# Shaping a minibinder for Synechococcus thymidylate synthase

The target was a protein listed as thymidylate synthase from an unclassified Synechococcus, and the sequence may represent just one domain.

Target sequence: MVDLLPPALADGSGGVSQVLEDRESALQRRRDAEVLLAQFVRGQMTRHYWGHFAASLEDLGLLTGEHLEARVERGDGYSRLWLMPRRGGEAFLADVRLRGDRLERRLCRGDASSAAQGPSLGCPAGWNEFAAEEISNTWN

The starting binder was a 66-residue miniprotein: QNHPKFIPIYDKKTGILKLKYEQGGETVYMEFDKNFNIIPAKISRPISEKERKESEDFVEYFKKFL

The predicted pose of the binder on its target:
Amino acid sequence: MVDLLPPALADGSGGVSQVLEDRESALQRRRDAEVLLAQFVRGQMTRHYWGHFAASLEDLGLLTGEHLEARVERGDGYSRLWLMPRRGGEAFLADVRLRGDRLERRLCRGDASSAAQGPSLGCPAGWNEFAAEEISNTWN
Amino acid sequence: QNHPKFIPIYDKKTGILKLKYEQGGETVYMEFDKNFNIIPAKISRPISEKERKESEDFVEYFKKFL
């Protein structure tokens, strides 16, 4: 007896639709994360203006979304925000640090499985740096 | 000790800098033109000389990011 229904890939017609929905969801999560990174950078810039970087998103009045776990690092002259996916996927980093009398900012995104721990210059290996111009300007 | 919180939004195309000023539970919105002068018509309420000075000092600091 032949099941003449298309193979499992033909059931993947729904799989193609699922793939598109998954991609759209991932892109939306990326956009939301990048907004949060921008808000963090602005918040830390304003806190540093008054002397010290904030130690947490809560101190900045910011909340992470449901898909990402946030961790703030603060050291002498720098602060970093890690956004790590709770269920795998893309992770994000914002680094704000003092270079001379200017604040420098660096934004990174990449695979959560390749994230490095601890202080370092630049983005983690295998991650991509992106421009702040890709970040939405909204009130927070 | 209770100093204001500033949130800047800068539009590169117009050169307009929008600034949210928060202190003591109050919020003031301001805009600065392409020469970074305050735009009086865009101040959401009258501001004191202290509030104006604080905002202008912050804008000078913000320029370091541009």

The site combined a helical stretch of the target, carrying Met45, Tyr49 and Trp50, with Leu103 on a strand and Trp139 in a loop near the C-terminus. The binder met it with an N-terminal loop against Trp50, strands against Trp139, and a helix across Met45, Tyr49 and Leu103.

All structures and binding changes here were computed, with nothing measured in the lab. At each step, a script made one or two replacements in the best design so far, called the parent sequence.

## Step 1: Leu66Glu

Leu66Glu seemed to diminish predicted affinity. The binder's last residue had only grazed target Arg102, and the variant could not be placed reliably. So light a contact did not explain the loss.

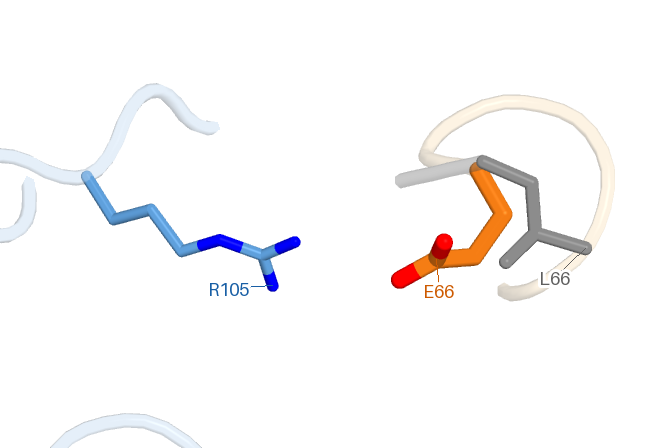
Leu66Glu laid onto the earlier pose, with the old side chain in gray, the new one in orange and target Arg105 in blue. Throughout, dashed lines are the polar contacts of just the one model drawn; some don't hold up in repeat predictions, and the text doesn't count them.

## Step 2: Pro8Ser

For Pro8Ser, the verdict was a predicted loss. Pro8, in the binder's first strand, had rested against target Met45, and no dependable pose emerged with serine. A flexible, polar residue may have been a poor substitute for a rigid ring beside methionine.

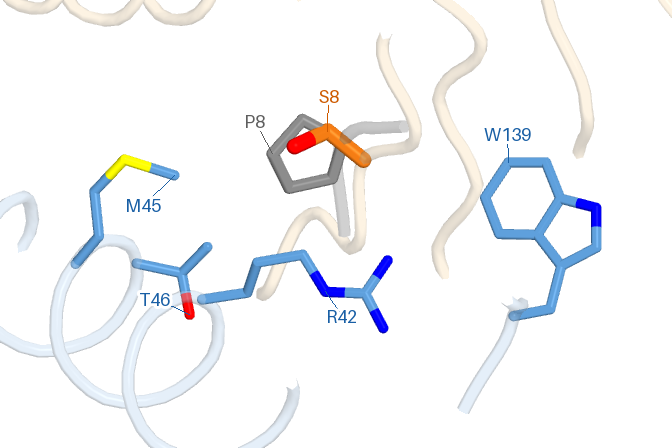
Pro8Ser laid onto the earlier pose, with target Arg42, Met45, Thr46 and Trp139.

## Step 3: Pro4Gly

The Pro4Gly variant was predicted to associate less readily than the parent sequence. The binder's loop proline had packed against target Trp50 and formed a backbone hydrogen bond to it. Glycine left the pose uncertain, perhaps because it removed that packing surface and loosened the loop.

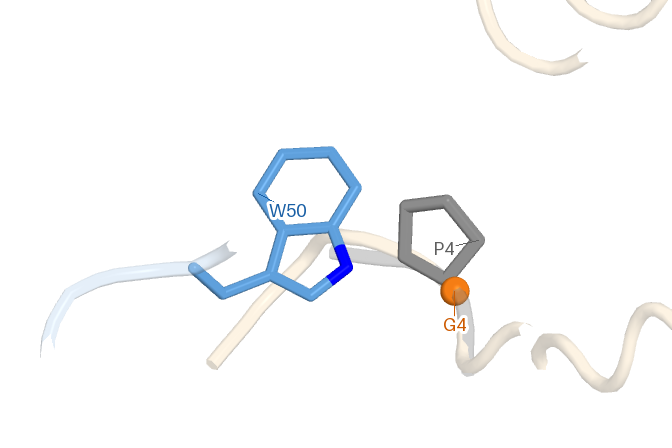
Pro4Gly with target Trp50.

## Step 4: Ile7Asp

Ile7Asp appeared to enhance predicted affinity greatly. In the binder's first strand, isoleucine had simply leaned on target Trp139. Aspartate kept that contact, added a backbone hydrogen bond to Trp139 and formed a salt bridge with target Arg42.

Elsewhere, binder Pro8 gained packing against target Arg42 and Thr46, and binder Phe58 against target Met45. Pairing a negative charge with the arginine probably helped seat the strand. This variant became the parent sequence.

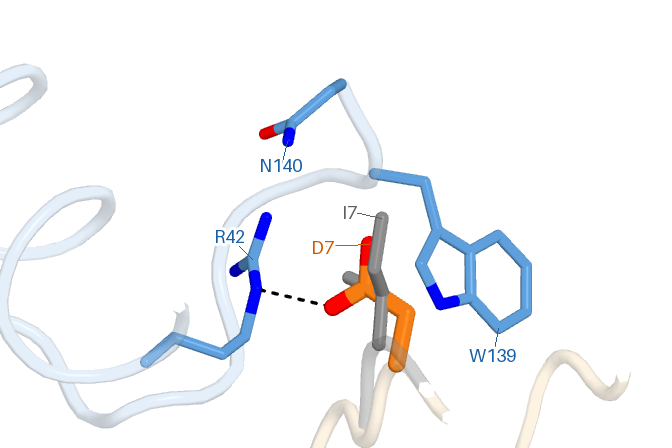
Ile7Asp with target Arg42, Trp139 and Asn140.

## Step 5: Ile9Pro and Leu66Ile

Ile9Pro with Leu66Ile brought a large predicted loss. Binder Ile9 had lain against target Thr138 and Trp139, while the terminal Leu66 only brushed target Arg102. The variant had no reliable pose. Proline lacks a backbone NH and could have disrupted the first strand, though neither replacement was tested alone.

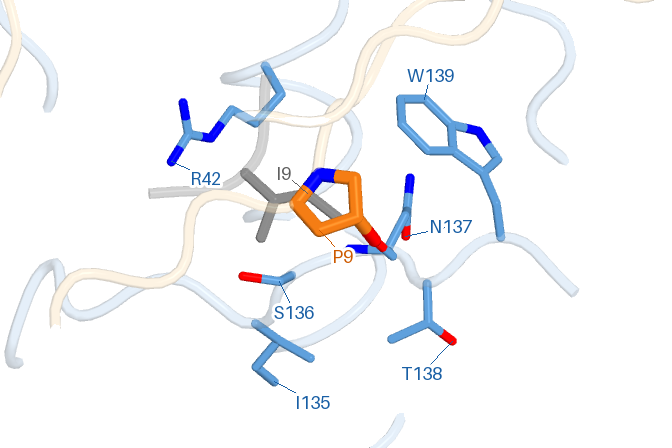
Ile9Pro with target residues including Asn137, Thr138 and Trp139.

## Step 6: Phe65Tyr

With Phe65Tyr, the binder was expected to associate less readily. On its helix, Phe65 had touched target Val41, Met45, Leu103, Arg105 and Ile135, of which tyrosine kept only Met45 and Leu103.

Binder Phe6 gained a backbone hydrogen bond to target Thr46, but binder Pro8 and Phe58 lost their packing there, and Phe58 also left target Met45. In this parent sequence, accommodating the hydroxyl apparently cost contacts nearby.

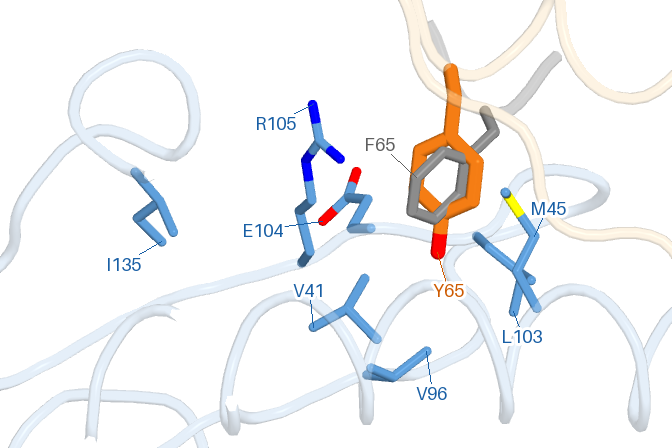
Phe65Tyr with target residues including Val41, Met45, Leu103, Arg105 and Ile135.

## Step 7: His3Trp

His3Trp seemed to diminish predicted affinity sharply. His3, in the binder's opening loop, had sat against target Trp50, and no convincing complex emerged after the replacement. The larger ring may not have fitted there.

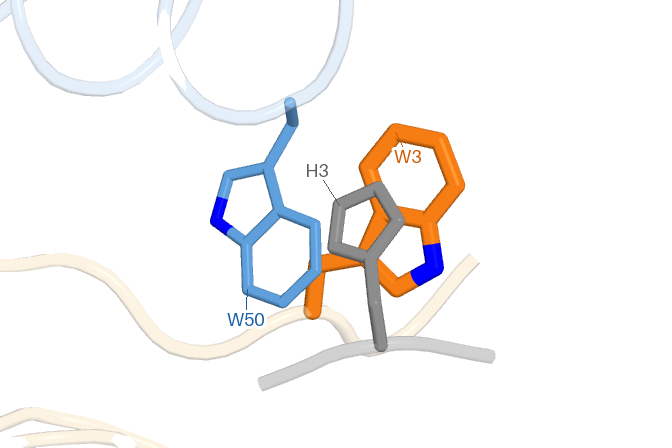
His3Trp with target Trp50.

## Step 8: Lys20Glu and Phe65Leu

The verdict on Lys20Glu with Phe65Leu was a heavy predicted loss. Lys20, on the binder's second strand, had contacted target Trp139, and binder Phe65 had covered the target patch around Met45 and Leu103. The new pose was uncertain. The charge reversal, the missing aromatic ring or both could have been responsible.

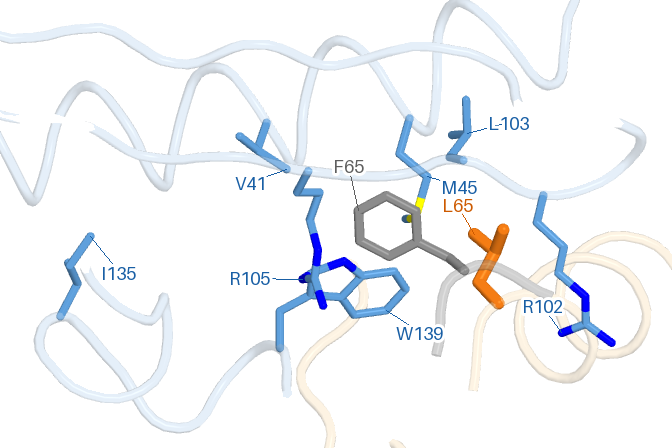
Phe65Leu with target residues including Met45, Leu103 and Ile135.

## Step 9: Glu54Leu and Asp57Asn

The variant carrying Glu54Leu and Asp57Asn was predicted to associate far less readily. Both positions on the binder's helix had only skimmed target Tyr49, and the variant could not be placed with confidence. Each replacement removed a negative charge, but the contacts offered no clear explanation.

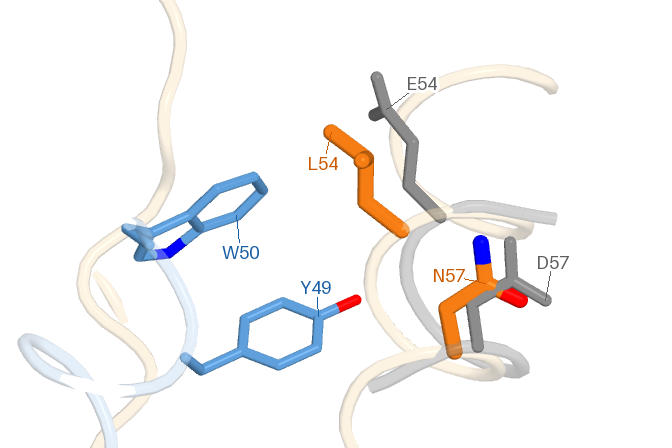
Glu54Leu and Asp57Asn with target Tyr49 and Trp50.

## Step 10: Tyr29Ala

Tyr29Ala appeared to weaken modelled binding greatly. From the binder's third strand, Tyr29 had reached target Trp139. Alanine gave no trustworthy pose, probably because a methyl group could not replace the broad ring against tryptophan.

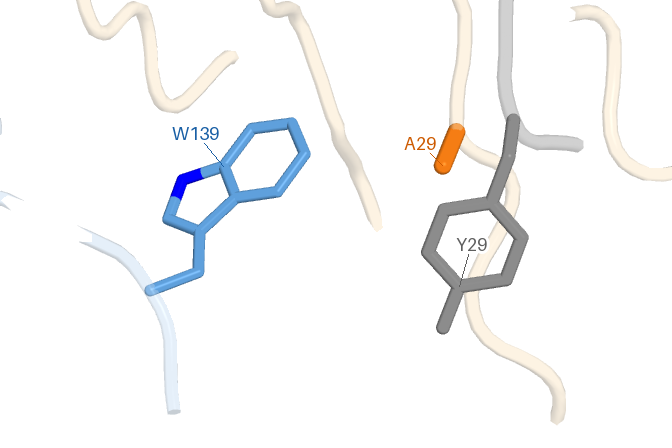
Tyr29Ala with target Trp139.

## Step 11: Lys18Ile

Lys18Ile came out as a large predicted loss. Lys18, on the binder's second strand, had also lain against target Trp139, and the variant's placement was unresolved. Lysine can stretch along an aromatic ring and offer it a positive charge, which the shorter, branched isoleucine presumably could not mimic.

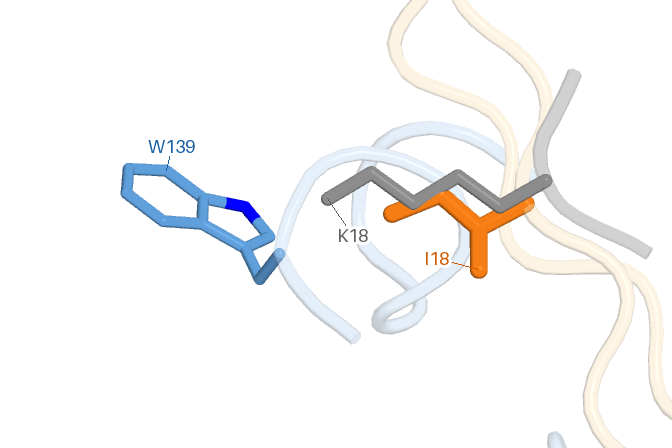
Lys18Ile with target Trp139.

## Step 12: Phe6Leu

The Phe6Leu variant was computed to associate less readily than the parent sequence. Leucine preserved this binder loop position's packing against target Tyr49 and Trp50 and added a backbone hydrogen bond to target Thr46. However, binder Pro8 and Phe58 lost contact with Thr46, as did binder Phe65 with target Val41. The smaller side chain may have shifted how the binder sat.

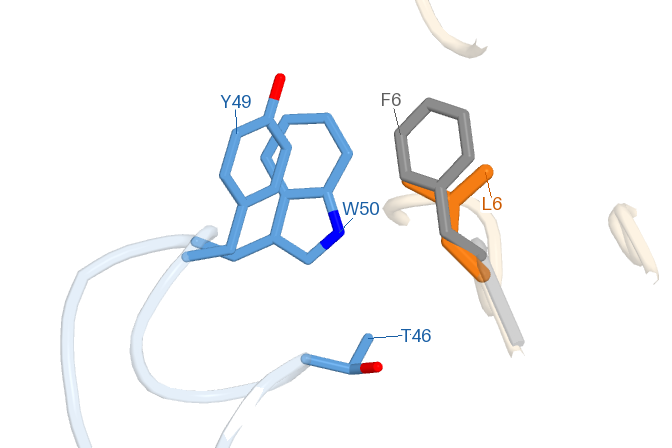
Phe6Leu with target Thr46, Tyr49 and Trp50.

## Step 13: Phe62Glu

Phe62Glu seemed to cut predicted affinity severely. Phe62, on the binder's helix, had nestled against target Met45 and Ile135. Glutamate yielded no reliable complex, consistent with the cost of putting a charge against nonpolar side chains.

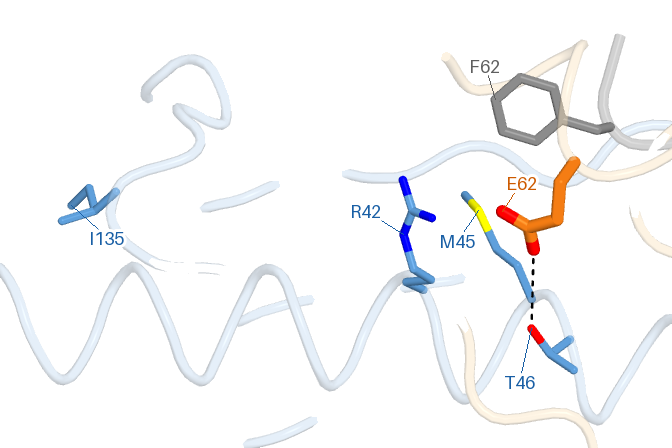
Phe62Glu with target Arg42, Met45, Thr46 and Ile135.

## Step 14: Lys12Ala and Phe58Val

For Lys12Ala with Phe58Val, the result was a large predicted loss. The binder's loop residue Lys12 had no consistent target contact in this parent sequence, whereas its helical Phe58 spanned target Met45, Thr46 and Tyr49. The variant's pose was uncertain. Losing the ring seemed the likelier cause, but the pairing left that open.

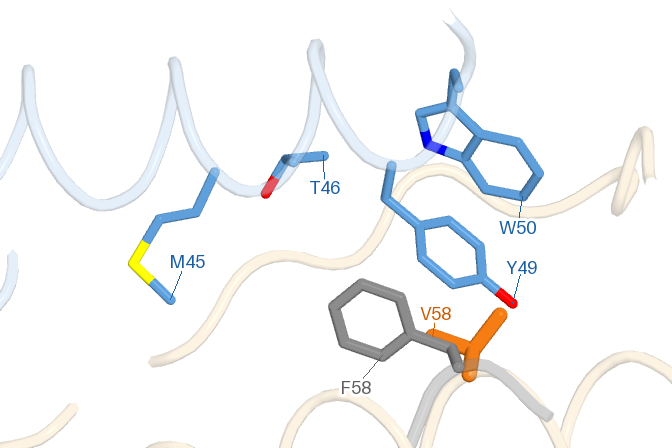
Phe58Val with target Met45, Thr46, Tyr49 and Trp50.

## Step 15: His3Ile and Lys64Tyr

With His3Ile and Lys64Tyr, the binder was expected to associate far less readily. Its His3 had touched target Trp50, while its helical Lys64 made a salt bridge with target Asp101 and a backbone hydrogen bond to target Arg102. No dependable pose remained. Either altered loop packing or the missing positive charge might have mattered.

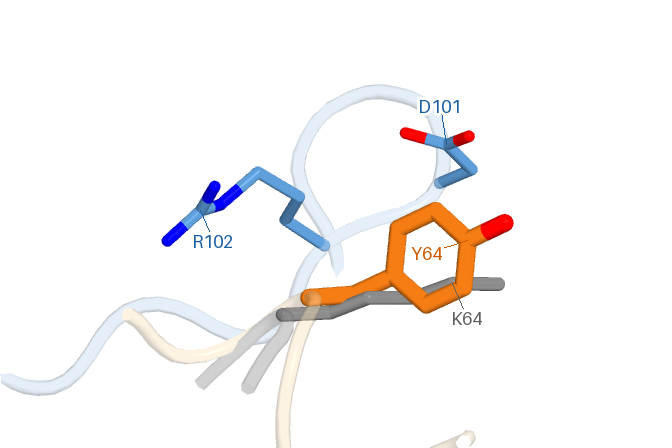
Lys64Tyr with target Asp101 and Arg102.

## Step 16: Lys20Met

Lys20Met appeared to diminish computed affinity greatly. Binder Lys20 had rested on target Trp139, and the variant could not be positioned reliably. Methionine is also long and flexible, so the result suggested that lysine's charge mattered, possibly through attraction to the aromatic ring.

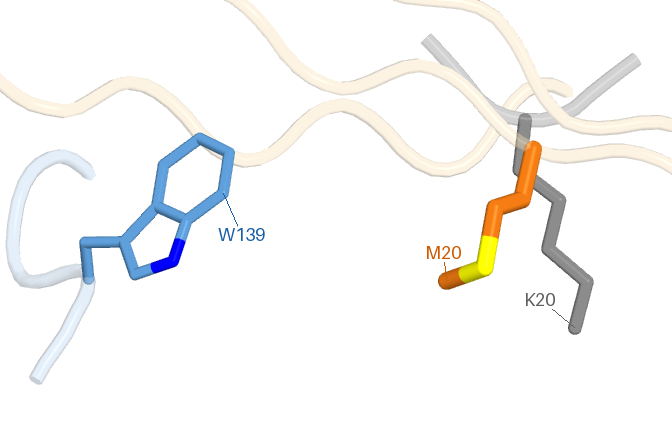
Lys20Met with target Trp139.

## Step 17: Phe58Tyr and Tyr61Trp

The verdict on Phe58Tyr with Tyr61Trp was a large predicted gain. On the binder's helix, Tyr58 kept the packing against target Thr46 and Tyr49, gave up Met45 and added a hydrogen bond to Thr46. Binder Trp61 lost tyrosine's hydrogen bonds to target His48 and the Met45 backbone, but still packed against Met45 and Tyr49 and now reached Leu103.

Binder Phe6 gained a backbone hydrogen bond to target Thr46, and binder Lys5 settled against target Arg47 despite their like charges. Binder Phe6, Pro8 and Phe65 lost packing against target Tyr49, Thr46 and Val41, respectively.

The new hydroxyl and the broader ring could each have helped, and their effects were not separated. Both replacements joined Ile7Asp in the parent sequence.

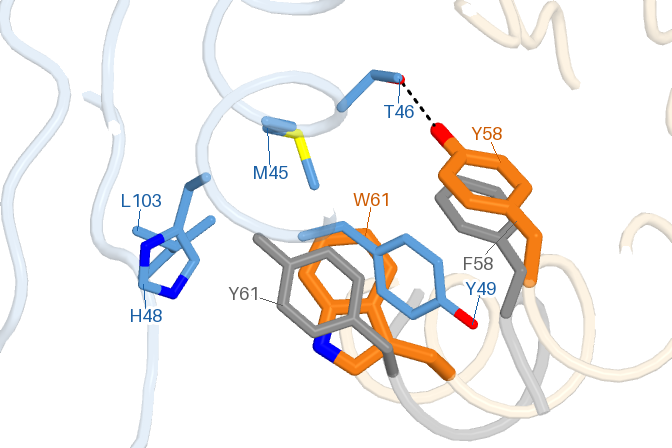
Phe58Tyr and Tyr61Trp with target Met45, Thr46, His48, Tyr49 and Leu103.

## Step 18: Ile9Tyr

The Ile9Tyr variant was predicted to associate far less readily. Binder Ile9 had fitted against target Arg42, Asn137, Thr138 and Trp139, whereas tyrosine held no lasting contact. Binder Asp7 lost its packing and backbone hydrogen bond with Trp139, and binder Lys5 stopped packing against target Arg47, although binder Phe6 regained target Tyr49. The bulky ring probably pushed the strand away from the target loop.

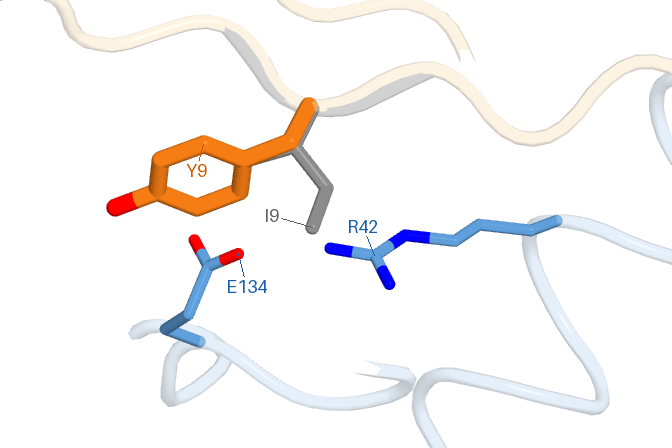
Ile9Tyr, with the old binder laid onto the new pose, and target Arg42 and Glu134.

## Step 19: Phe65Tyr

Phe65Tyr seemed to enhance predicted affinity this time. Like the phenylalanine before it, binder Tyr65 packed against target Met45, Arg102 and Leu103 and made a backbone hydrogen bond to Arg105. It added packing against Arg105 and a hydrogen bond to the Leu103 backbone. Binder Glu54 also gained contact with target Trp50, while binder Lys12 lost a salt bridge with target Glu133.

The same replacement had fared worse in step 6, and the two parent sequences differed only at positions 58 and 61. Those changes may have seated the helix so that the hydroxyl could find a partner. The replacement was kept.

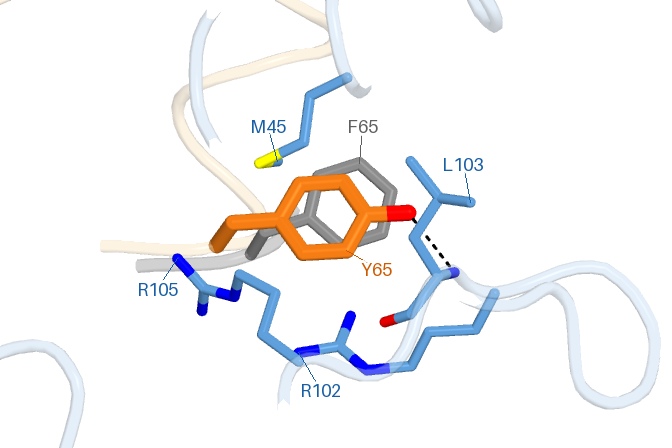
Phe65Tyr with target Met45, Arg102, Leu103 and Arg105.

## What this target wants from a binder

The best design carried Ile7Asp, Phe58Tyr, Tyr61Trp and Phe65Tyr. It was predicted to bind far better than the start, with a confidently modelled interface.

Final sequence: QNHPKFDPIYDKKTGILKLKYEQGGETVYMEFDKNFNIIPAKISRPISEKERKESEDYVEWFKKYL

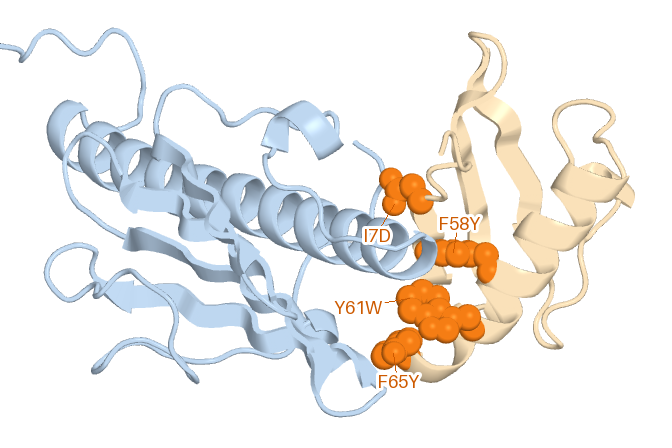
The whole final complex, with the target in pale blue, the binder in pale orange and side chains that differ from the start as orange spheres.

On the binder's strands, the predictions favored aspartate at position 7, paired with target Arg42, followed by proline at 8 and a compact, branched isoleucine at 9. Around target Trp139, they favored the binder's long, positive Lys18 and Lys20 and its aromatic Tyr29. At target Trp50, the binder's original loop rings, His3, Pro4 and Phe6, outperformed the alternatives tried.

On the binder's helix, the predictions favored an aromatic face: tyrosine at 58 to hydrogen bond with target Thr46, together with tryptophan at 61 and phenylalanine at 62 over target Met45. Tyrosine at 65 helped only once Tyr58 and Trp61 were present, so a rejected replacement can deserve another try after its neighbors change.

The predictions argued against shrinking these aromatic side chains, placing a charge at binder position 62, adding bulk at 3 or 9, or trading the lysines beside target Trp139 for hydrophobic residues. New polar groups were favored where the residue kept packing against the target and also found a specific partner there.